Client: What surface does this minibinder cover on its target, a STAS/SEC14 domain-containing protein from Cytophagales?

The target is: MLYQNERKTFLIEEVILTDPHVSDNQETKIKKALRLYLIGRLTVEEHREGFETYFEMFRDGNYTHAIFDYLKLEYDPPQSRAWFVTSYVPRYGRELKERECYVAVIEPSNMFQKMTTSLIGGSIQKIYNNLHISYFSDIEKGQNWLLKQ

The 91-residue starting design is: DTPLAKKLIFGVLVVLAIQYAFEVKSEVPLSEKYRSLIIKYAPKLVDIFAKYPDSITDSHIDLGLRVIDAFGEAKKTGTFSEEQEKLLDEN

Modelled complex:
């Protein structure tokens, strides 16, 4: 685990993407992704510290593939999501504008949070043409999509 | 930066403000005065978005952020500051 906060509501790890149907000549395209987890009920401070740490790791590690794992997310404050869309994405998205980035979002089970997550991601993609975001009900599907990117 | 970007960002803020209004109204013991301010203001953001979707300004985005911050403060403390009351009551 590259990062975990005290309450373990925000985690970051590196994931090695492998295709279970890969041939030997395709192994040279091994991809790695930086996976974050939102778990349980986050505070504003936990959300902000975690995402700021994630961006620094993503930028400095030269990642292009991301996994936003929201499967166990129960609640994050609307104030945090407002900060994310108005401050976090614009500021950090511009720093990576020359980098084609692919984000697999593992959707939360809560219907309202699923809807707002999709709205935010859809809006981001329309604003930043170098950020490609797709949504999945499980990690395996998200990883398979990322491998093709 | 662009009119499309401002429209999309403000639309997200409107949805988040509505979410927060319901959350605070249902979970926080508030005075009837403060409940009134919350109920009054969420529709106002929707009205701005419905009337001016292609001419959203930085002032509209700032307004949305300040409203969300006021609702966050109400959830945390059960009150609004004088500045926040003025903001919610003026419009």
């Amino acid at each position: 685990m590259l990062y975990q906060n005290e309450r373990k509501t925000f985690l970051i790890e590196e994931v090695i993407l492998t295709d279970p149907h890969v041939s030997d000549n395709q192994e040279t395209k091994i991809k790695k992704a930086l996976r974050l987890y939102l778990i349980g009920r986050l505070t504003v401070e936990e959300h902000r510290e975690g995402f700021e740490t994630y961006f620094e790791m993503f930028r400095d590690g030269n990642y292009t593939h991301a996994i936003f794992d929201y499967l166990k997310l129960e609640y994050d404050p609307p104030q945090s999501r407002a900060w994310f869309v108005t401050s976090y994405v614009p500021r950090y998205g511009r720093e990576l504008k020359e980098r084609e980035c692919y984000v697999a979002v593992i959707e939360p089970s809560n219907m309202f949070q699923k809807m707002t997550t999709s709205l935010i991601g859809g809006s981001i993609q329309k604003i930043y043409n170098n950020l490609h975001i797709s949504y999945f009900s499980d990690i395996e599907k998200g990883q398979n999509w990322l491998l093709k990117q | 930066d662009t009119p499309l970007a401002k429209k999309l960002i403000f639309g997200v803020l409107v949805v988040l403000a509505i979410q927060y209004a319901f959350e605070v109204k249902s979970e926080v013991p508030l005075s009837e005065k403060y409940r009134s301010l919350i109920i009054k203001y969420a529709p106002k953001l929707v009205d701005i978005f419905a009337k001016y979707p292609d001419s959203i300004t930085d002032s509209h985005i700032d307004l949305g952020l300040r409203v969300i911050d006021a609702f966050g403060e109400a959830k945390k403390t059960g009150t609004f500051s004088e500045e926040q009351e003025k903001l919610l009551d003026e419009n």

Consultant: It covers a largely nonpolar patch formed by two helical stretches of the target, P78 to T86 and L119 to I127, with loop residues R41 and Y75 at one edge. The binder lays its helices 1 and 3 against it. Structures are computed, and every verdict on binding comes from a predicted interface, with nothing measured. Each trial mutates the best design so far, called the parent.

Client: What happens in trial 1, with I9→V, L16→F and I68→D?

Consultant: Predicted binding is greatly reduced. In the parent, I9 touches target I127, L16 rests on target P78, R81 and A82, and I68 meets target Q79 and A82. The variant has no reliable pose. Burying a charged aspartate is a plausible cost, but the mutations cannot be separated.

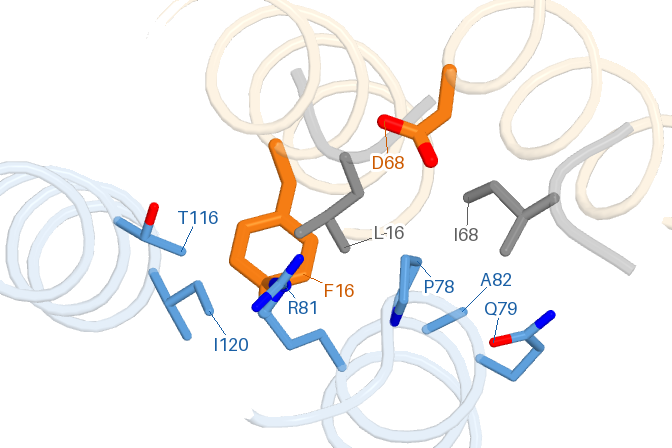
Binder L16→F and I68→D near target P78, Q79, R81 and A82, with old side chains gray, new ones orange and target residues blue. In every panel, a dashed line is a polar contact in that particular model; only those that persist from model to model count as bonds in the text.

Client: And trial 2, L4→S, Q19→H and D69→Q?

Consultant: It scores far below the parent. There, binder L4 grazes target K126, Q19 leans on target P78, and D69 hydrogen-bonds to target Q79. The variant cannot be placed with confidence, so which change matters is unclear.

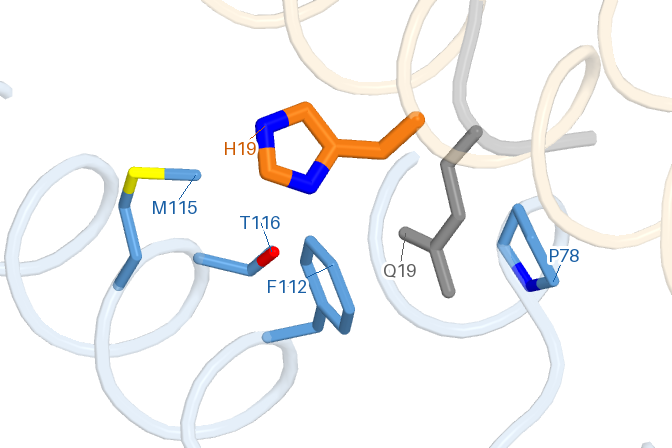
Binder Q19→H beside target P78, F112, M115 and T116.

Client: Trial 3 pairs Y20→H with G64→A.

Consultant: The pair is predicted to weaken binding sharply. Binder Y20 lies against target P78, while G64 has no lasting target contact. No dependable complex emerges. Aromatic rings pack well on proline, and the smaller, more polar histidine may do that job poorly.

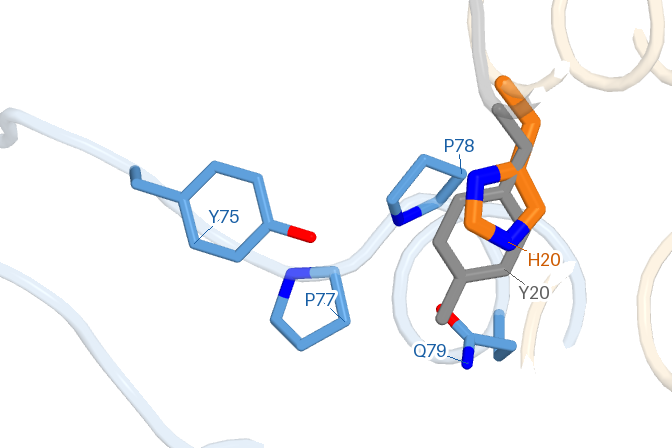
Binder Y20→H beside target Y75, P77, P78 and Q79.

Client: What about L13→Y and L16→F in trial 4?

Consultant: That variant underperforms badly in silico. Both binder leucines meet target A82, with L13 also reaching target T86. The new pose is uncertain, but two aromatic rings may be too bulky where the helices approach so closely.

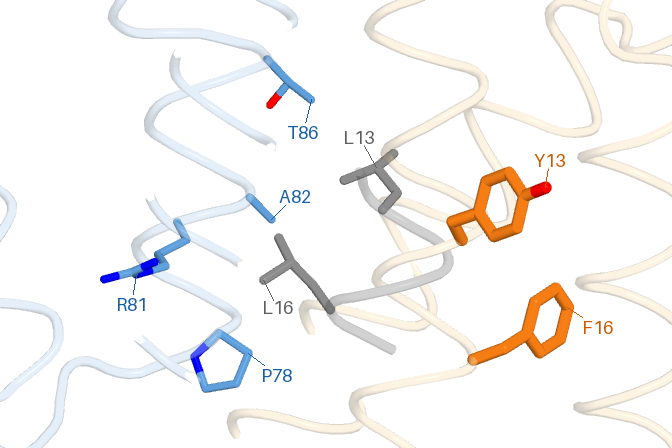
Binder L13→Y and L16→F laid onto the parent's pose, with target P78, R81, A82 and T86.

Client: Trial 5 brings T2→S, V12→I and G64→A.

Consultant: Predicted binding is improved, and all three mutations enter the new parent. Binder V12 touches target L119 and I120; I12 keeps both and adds target V85. Its extra carbon plausibly fills a gap between the target helices. Binder positions 2 and 64 make no stable contact before or after, though alanine could steady helix 3, so the credit is unresolved. The presence of G64→A here also makes Y20→H the likelier culprit in trial 3.

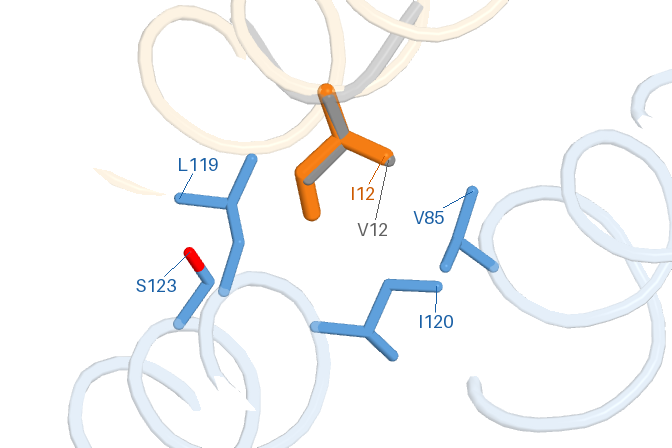
Binder V12→I among target V85, L119, I120 and S123.

Client: How does trial 6 fare, with L4→W, I68→F and K76→R?

Consultant: It is predicted to be very harmful. Binder W4 now lies on target K126 and I127, F68 adds target P78, and R76 gives up a glancing contact with target E45. Elsewhere, binder L8 loses target S123, L16 loses target P78, and K75 moves away from target R41. The larger rings may gain their contacts by displacing existing packing.

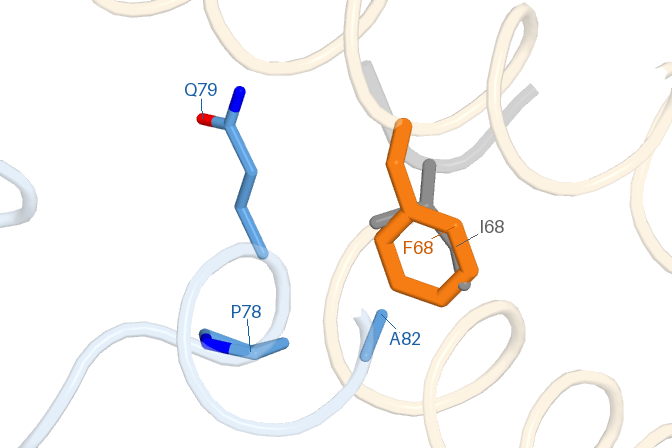
Binder I68→F against target P78, Q79 and A82.

Client: Trial 7 has I12→L, Q19→L and Y20→F.

Consultant: It scores far below the parent. No trustworthy pose shows what becomes of the contacts of binder I12, or those of Q19 and Y20 around target P78. Leucine branches differently from isoleucine and phenylalanine lacks tyrosine's hydroxyl, so small differences may matter, as may losing the polar glutamine.

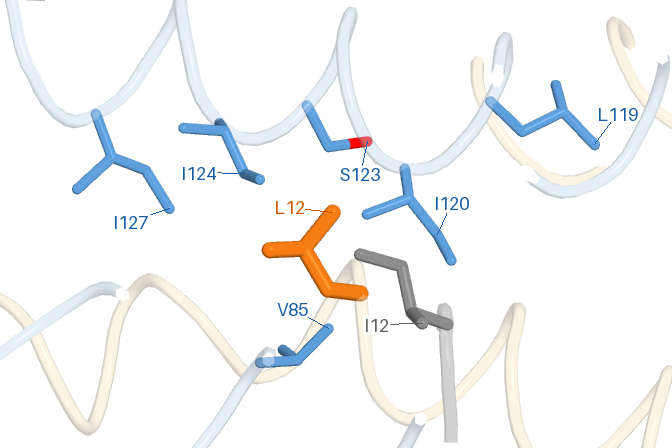
Binder I12→L with target V85, L119, I120 and S123.

Client: What do L8→N, I68→L and G72→N do in trial 8?

Consultant: They are predicted to weaken binding greatly. In the parent, L8 nestles against target S123, K126 and I127, I68 covers target Q79 and A82, and G72 just brushes that Q79. The variant's placement is unresolved, but asparagine probably replaces leucine poorly beside nonpolar target I127.

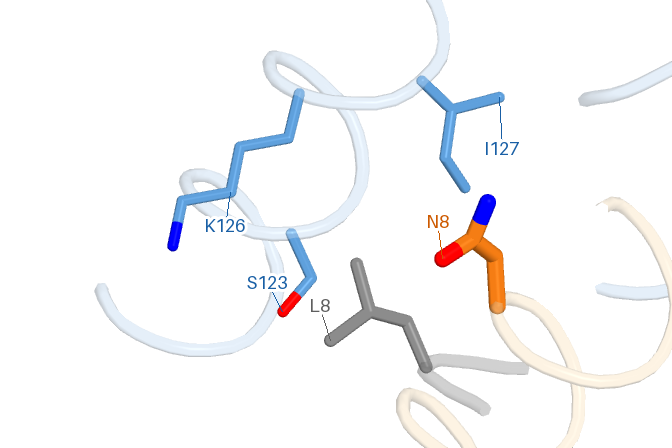
Binder L8→N beside target S123, K126 and I127.

Client: And I12→L, L16→Y and K75→W in trial 9?

Consultant: Predicted binding falls steeply. Binder K75 sits near the like charge of target R41 but hydrogen-bonds to target Y75, so tryptophan could remove a useful bond along with any repulsion. The mutations at binder positions 12 and 16 may also upset the central packing. Without a credible pose, these remain guesses.

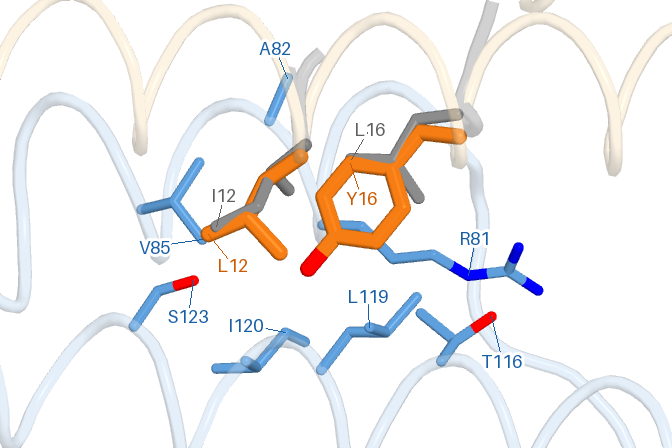
Binder I12→L and L16→Y with target R81, A82, V85, L119 and I120.

Client: Trial 10 combines I18→V, P43→G and R66→K.

Consultant: It outperforms the parent in silico, and all three mutations carry forward. These binder positions, in helices 1, 2 and 3 respectively, have no persistent target contact in either design, so direct contacts do not explain the gain. An effect on the binder's own fold is possible.

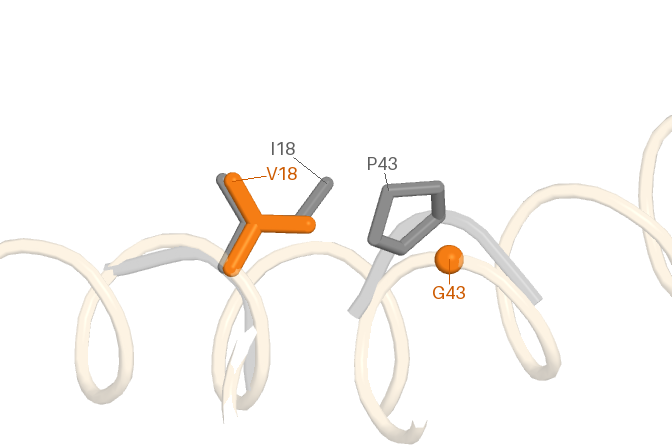
Binder I18→V and P43→G, with no target residue near enough to draw.

Client: What comes of E23→M and I68→V in trial 11?

Consultant: The pair is predicted to be strongly harmful. Binder E23 both rests on and hydrogen-bonds to target Y75. Methionine is unlikely to keep that bond, and valine offers less surface to target Q79 and A82. Either loss could explain why no convincing complex appears.

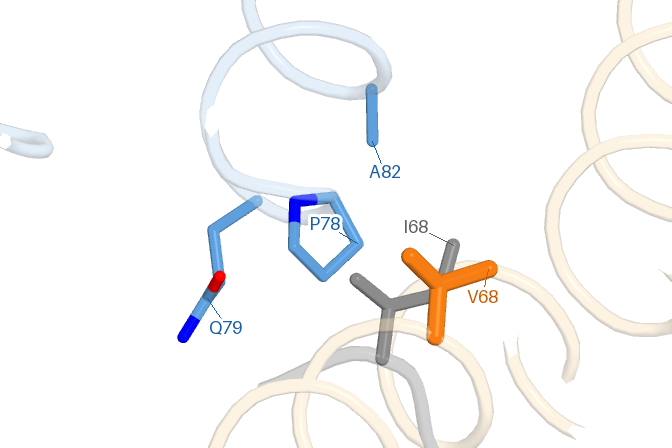
Binder I68→V near target P78, Q79 and A82.

Client: Trial 12 is A5→E, L13→T and L65→A.

Consultant: Predicted binding is much reduced. In the parent, A5 touches target I127, while L13 and L65 converge on target T86. The variant finds no clear pose. Shortening both leucines probably uncovers that threonine, and glutamate brings charge to a nonpolar contact.

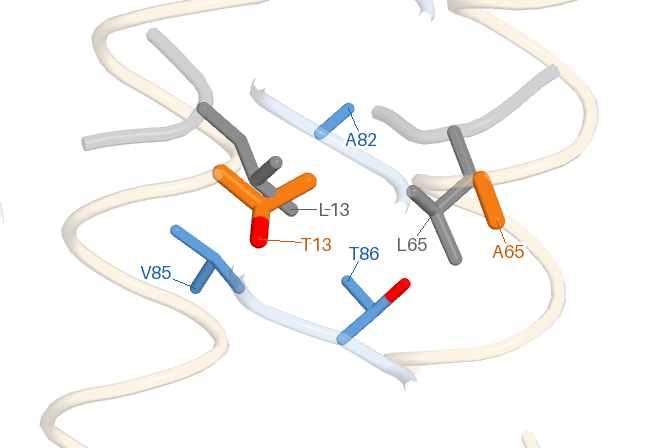
Binder L13→T and L65→A with target A82, V85 and T86.

Client: How about trial 13, with L8→S, I9→M and D69→H?

Consultant: It underperforms by a wide margin in silico. Binder S8 only skims target S123 and loses target K126 and I127. Binder M9 meets target T86, whereas the parent's I9 touches target V85 and I127, and H69 drops the hydrogen bond to target Q79. Thinner coverage of target I127 is a likely contributor.

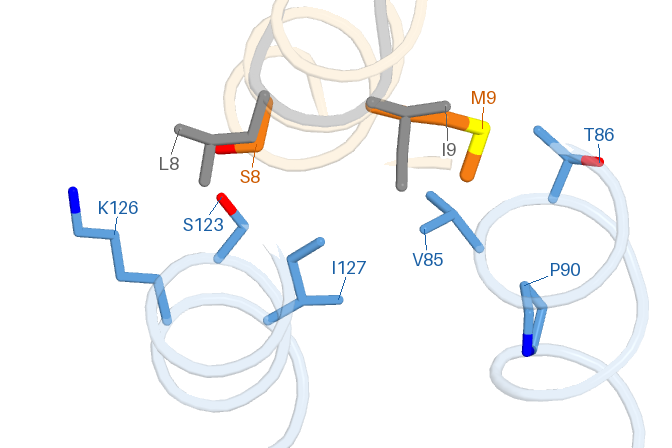
Binder L8→S and I9→M with target V85, T86, S123, K126 and I127.

Client: Trial 14 introduces I12→M, Q19→W and K75→W.

Consultant: These are predicted to weaken binding severely. In this parent, I12 contacts target V85, L119, I120 and S123, and Q19 touches target F112. The variant cannot be positioned reliably. Flexible methionine may fill the site less snugly, and the tryptophans may crowd the edge or cost the bond to target Y75.

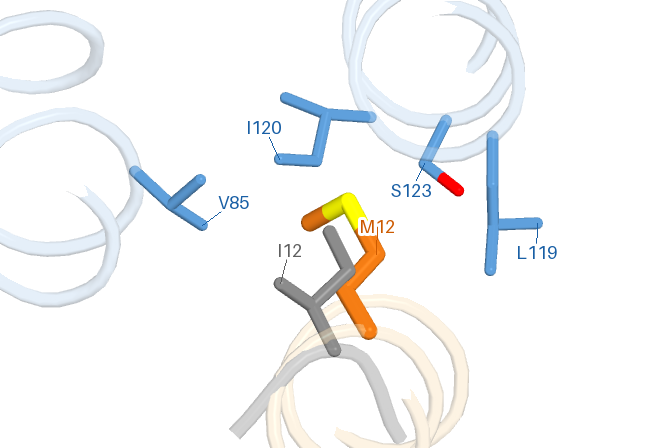
Binder I12→M among target V85, L119, I120 and S123.

Client: And trial 15, L8→E, Y20→L and E23→D?

Consultant: It scores far below the parent. Yet binder E8 gains a hydrogen bond to target S123 and a salt bridge with target K126, L20 touches target P78 and Q79, and K75 no longer sits near target R41. Against that, binder position 8 loses target I127, and the shorter D23 still bonds to target Y75 but stops packing against it. Polar pairs must compete with water, so they may not repay the lost packing.

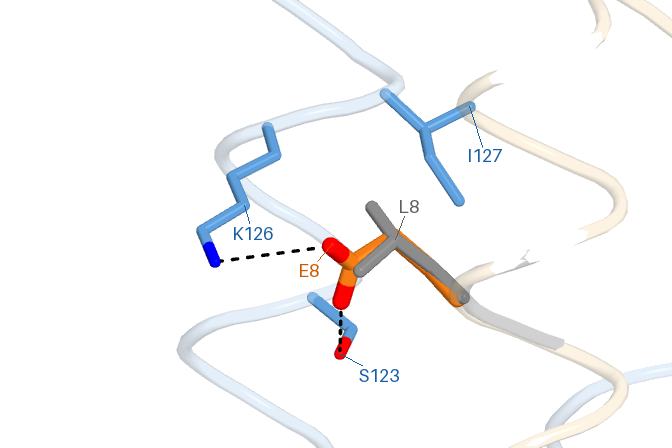
Binder L8→E beside target S123, K126 and I127.

Client: What do D1→M and A50→R do in trial 16?

Consultant: They are predicted to be helpful, and the variant becomes the parent. Neither binder position 1, in a loop, nor position 50, in helix 2, holds a consistent target contact before or after. The contacts leave this gain unexplained.

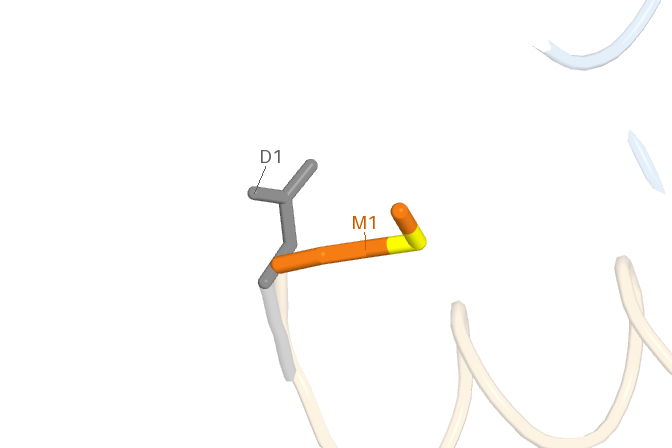
Binder D1→M, with no target residue close enough to show.

Client: Trial 17 has L8→G, I68→G and K75→I.

Consultant: Predicted binding drops heavily. Glycine removes the binder side chains that meet target I127 and A82 and tends to loosen helices, while isoleucine's side chain cannot hydrogen-bond to target Y75. Any of these could contribute, and no reliable pose distinguishes them.

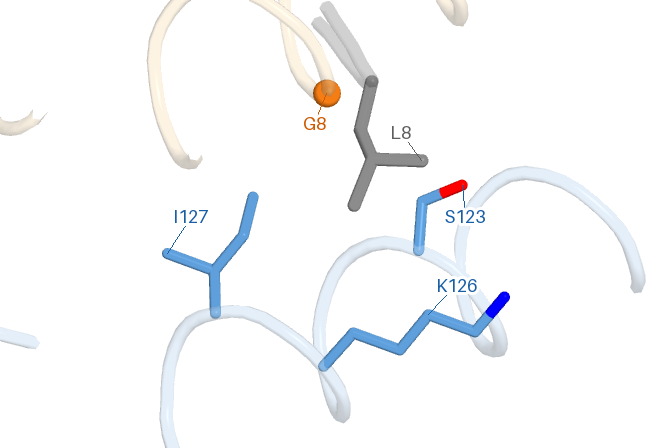
Binder L8→G near target S123, K126 and I127.

Client: What about L16→P, E23→N and I68→K in trial 18?

Consultant: The variant greatly underperforms in silico. Its placement is uncertain, but proline probably distorts binder helix 1 where L16 meets target R81 and A82. Asparagine may fall short of target Y75, and lysine puts a charge where isoleucine covers target A82.

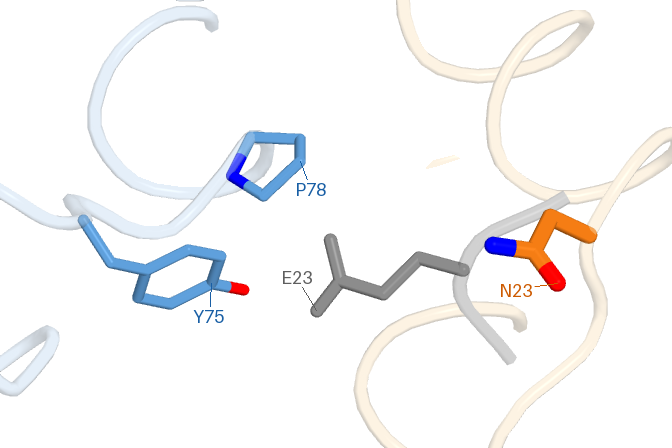
Binder E23→N laid onto the parent's pose, with target Y75 and P78.

Client: Which design is best overall?

Consultant: The one from trial 16, which scores far above the start and has a confidently predicted interface. It carries D1→M, T2→S, V12→I, I18→V, P43→G, A50→R, G64→A and R66→K.

Its sequence is: MSPLAKKLIFGILVVLAVQYAFEVKSEVPLSEKYRSLIIKYAGKLVDIFRKYPDSITDSHIDLALKVIDAFGEAKKTGTFSEEQEKLLDEN

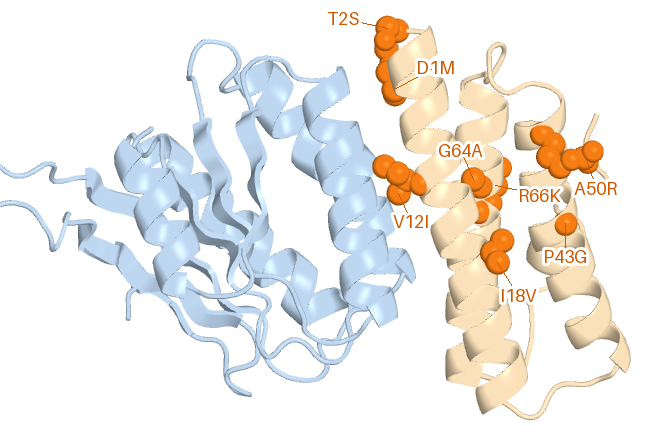
The whole final complex, with the target pale blue, the binder pale orange and side chains that differ from the start as orange spheres.

Client: So what does this target want from a binder?

Consultant: The predictions favor a closely fitted aliphatic stripe on binder helix 1. A5, L8 and I9 surround target I127; I12 spans target V85, L119, I120 and S123; V15 meets target L119; and L13 and L16 cover target A82. From helix 3, L65 and I68 extend that surface over target T86, Q79 and A82. At the edge, the favored binder has aromatic Y20 on target P78 and Q79, with the long polar side chains of E23 and K75 hydrogen-bonding to target Y75.

Because the mutations come in groups, rules for single positions are inferences. Still, the predictions disfavor variants with polar or tiny residues at binder position 8, rings or proline at 16, leucine or methionine at 12, and every replacement tried at 13, 20, 23, 68 and 75. They favor preserving the nonpolar fit and exploring positions outside the interface, while avoiding extra bulk or salt bridges that come at the expense of existing packing.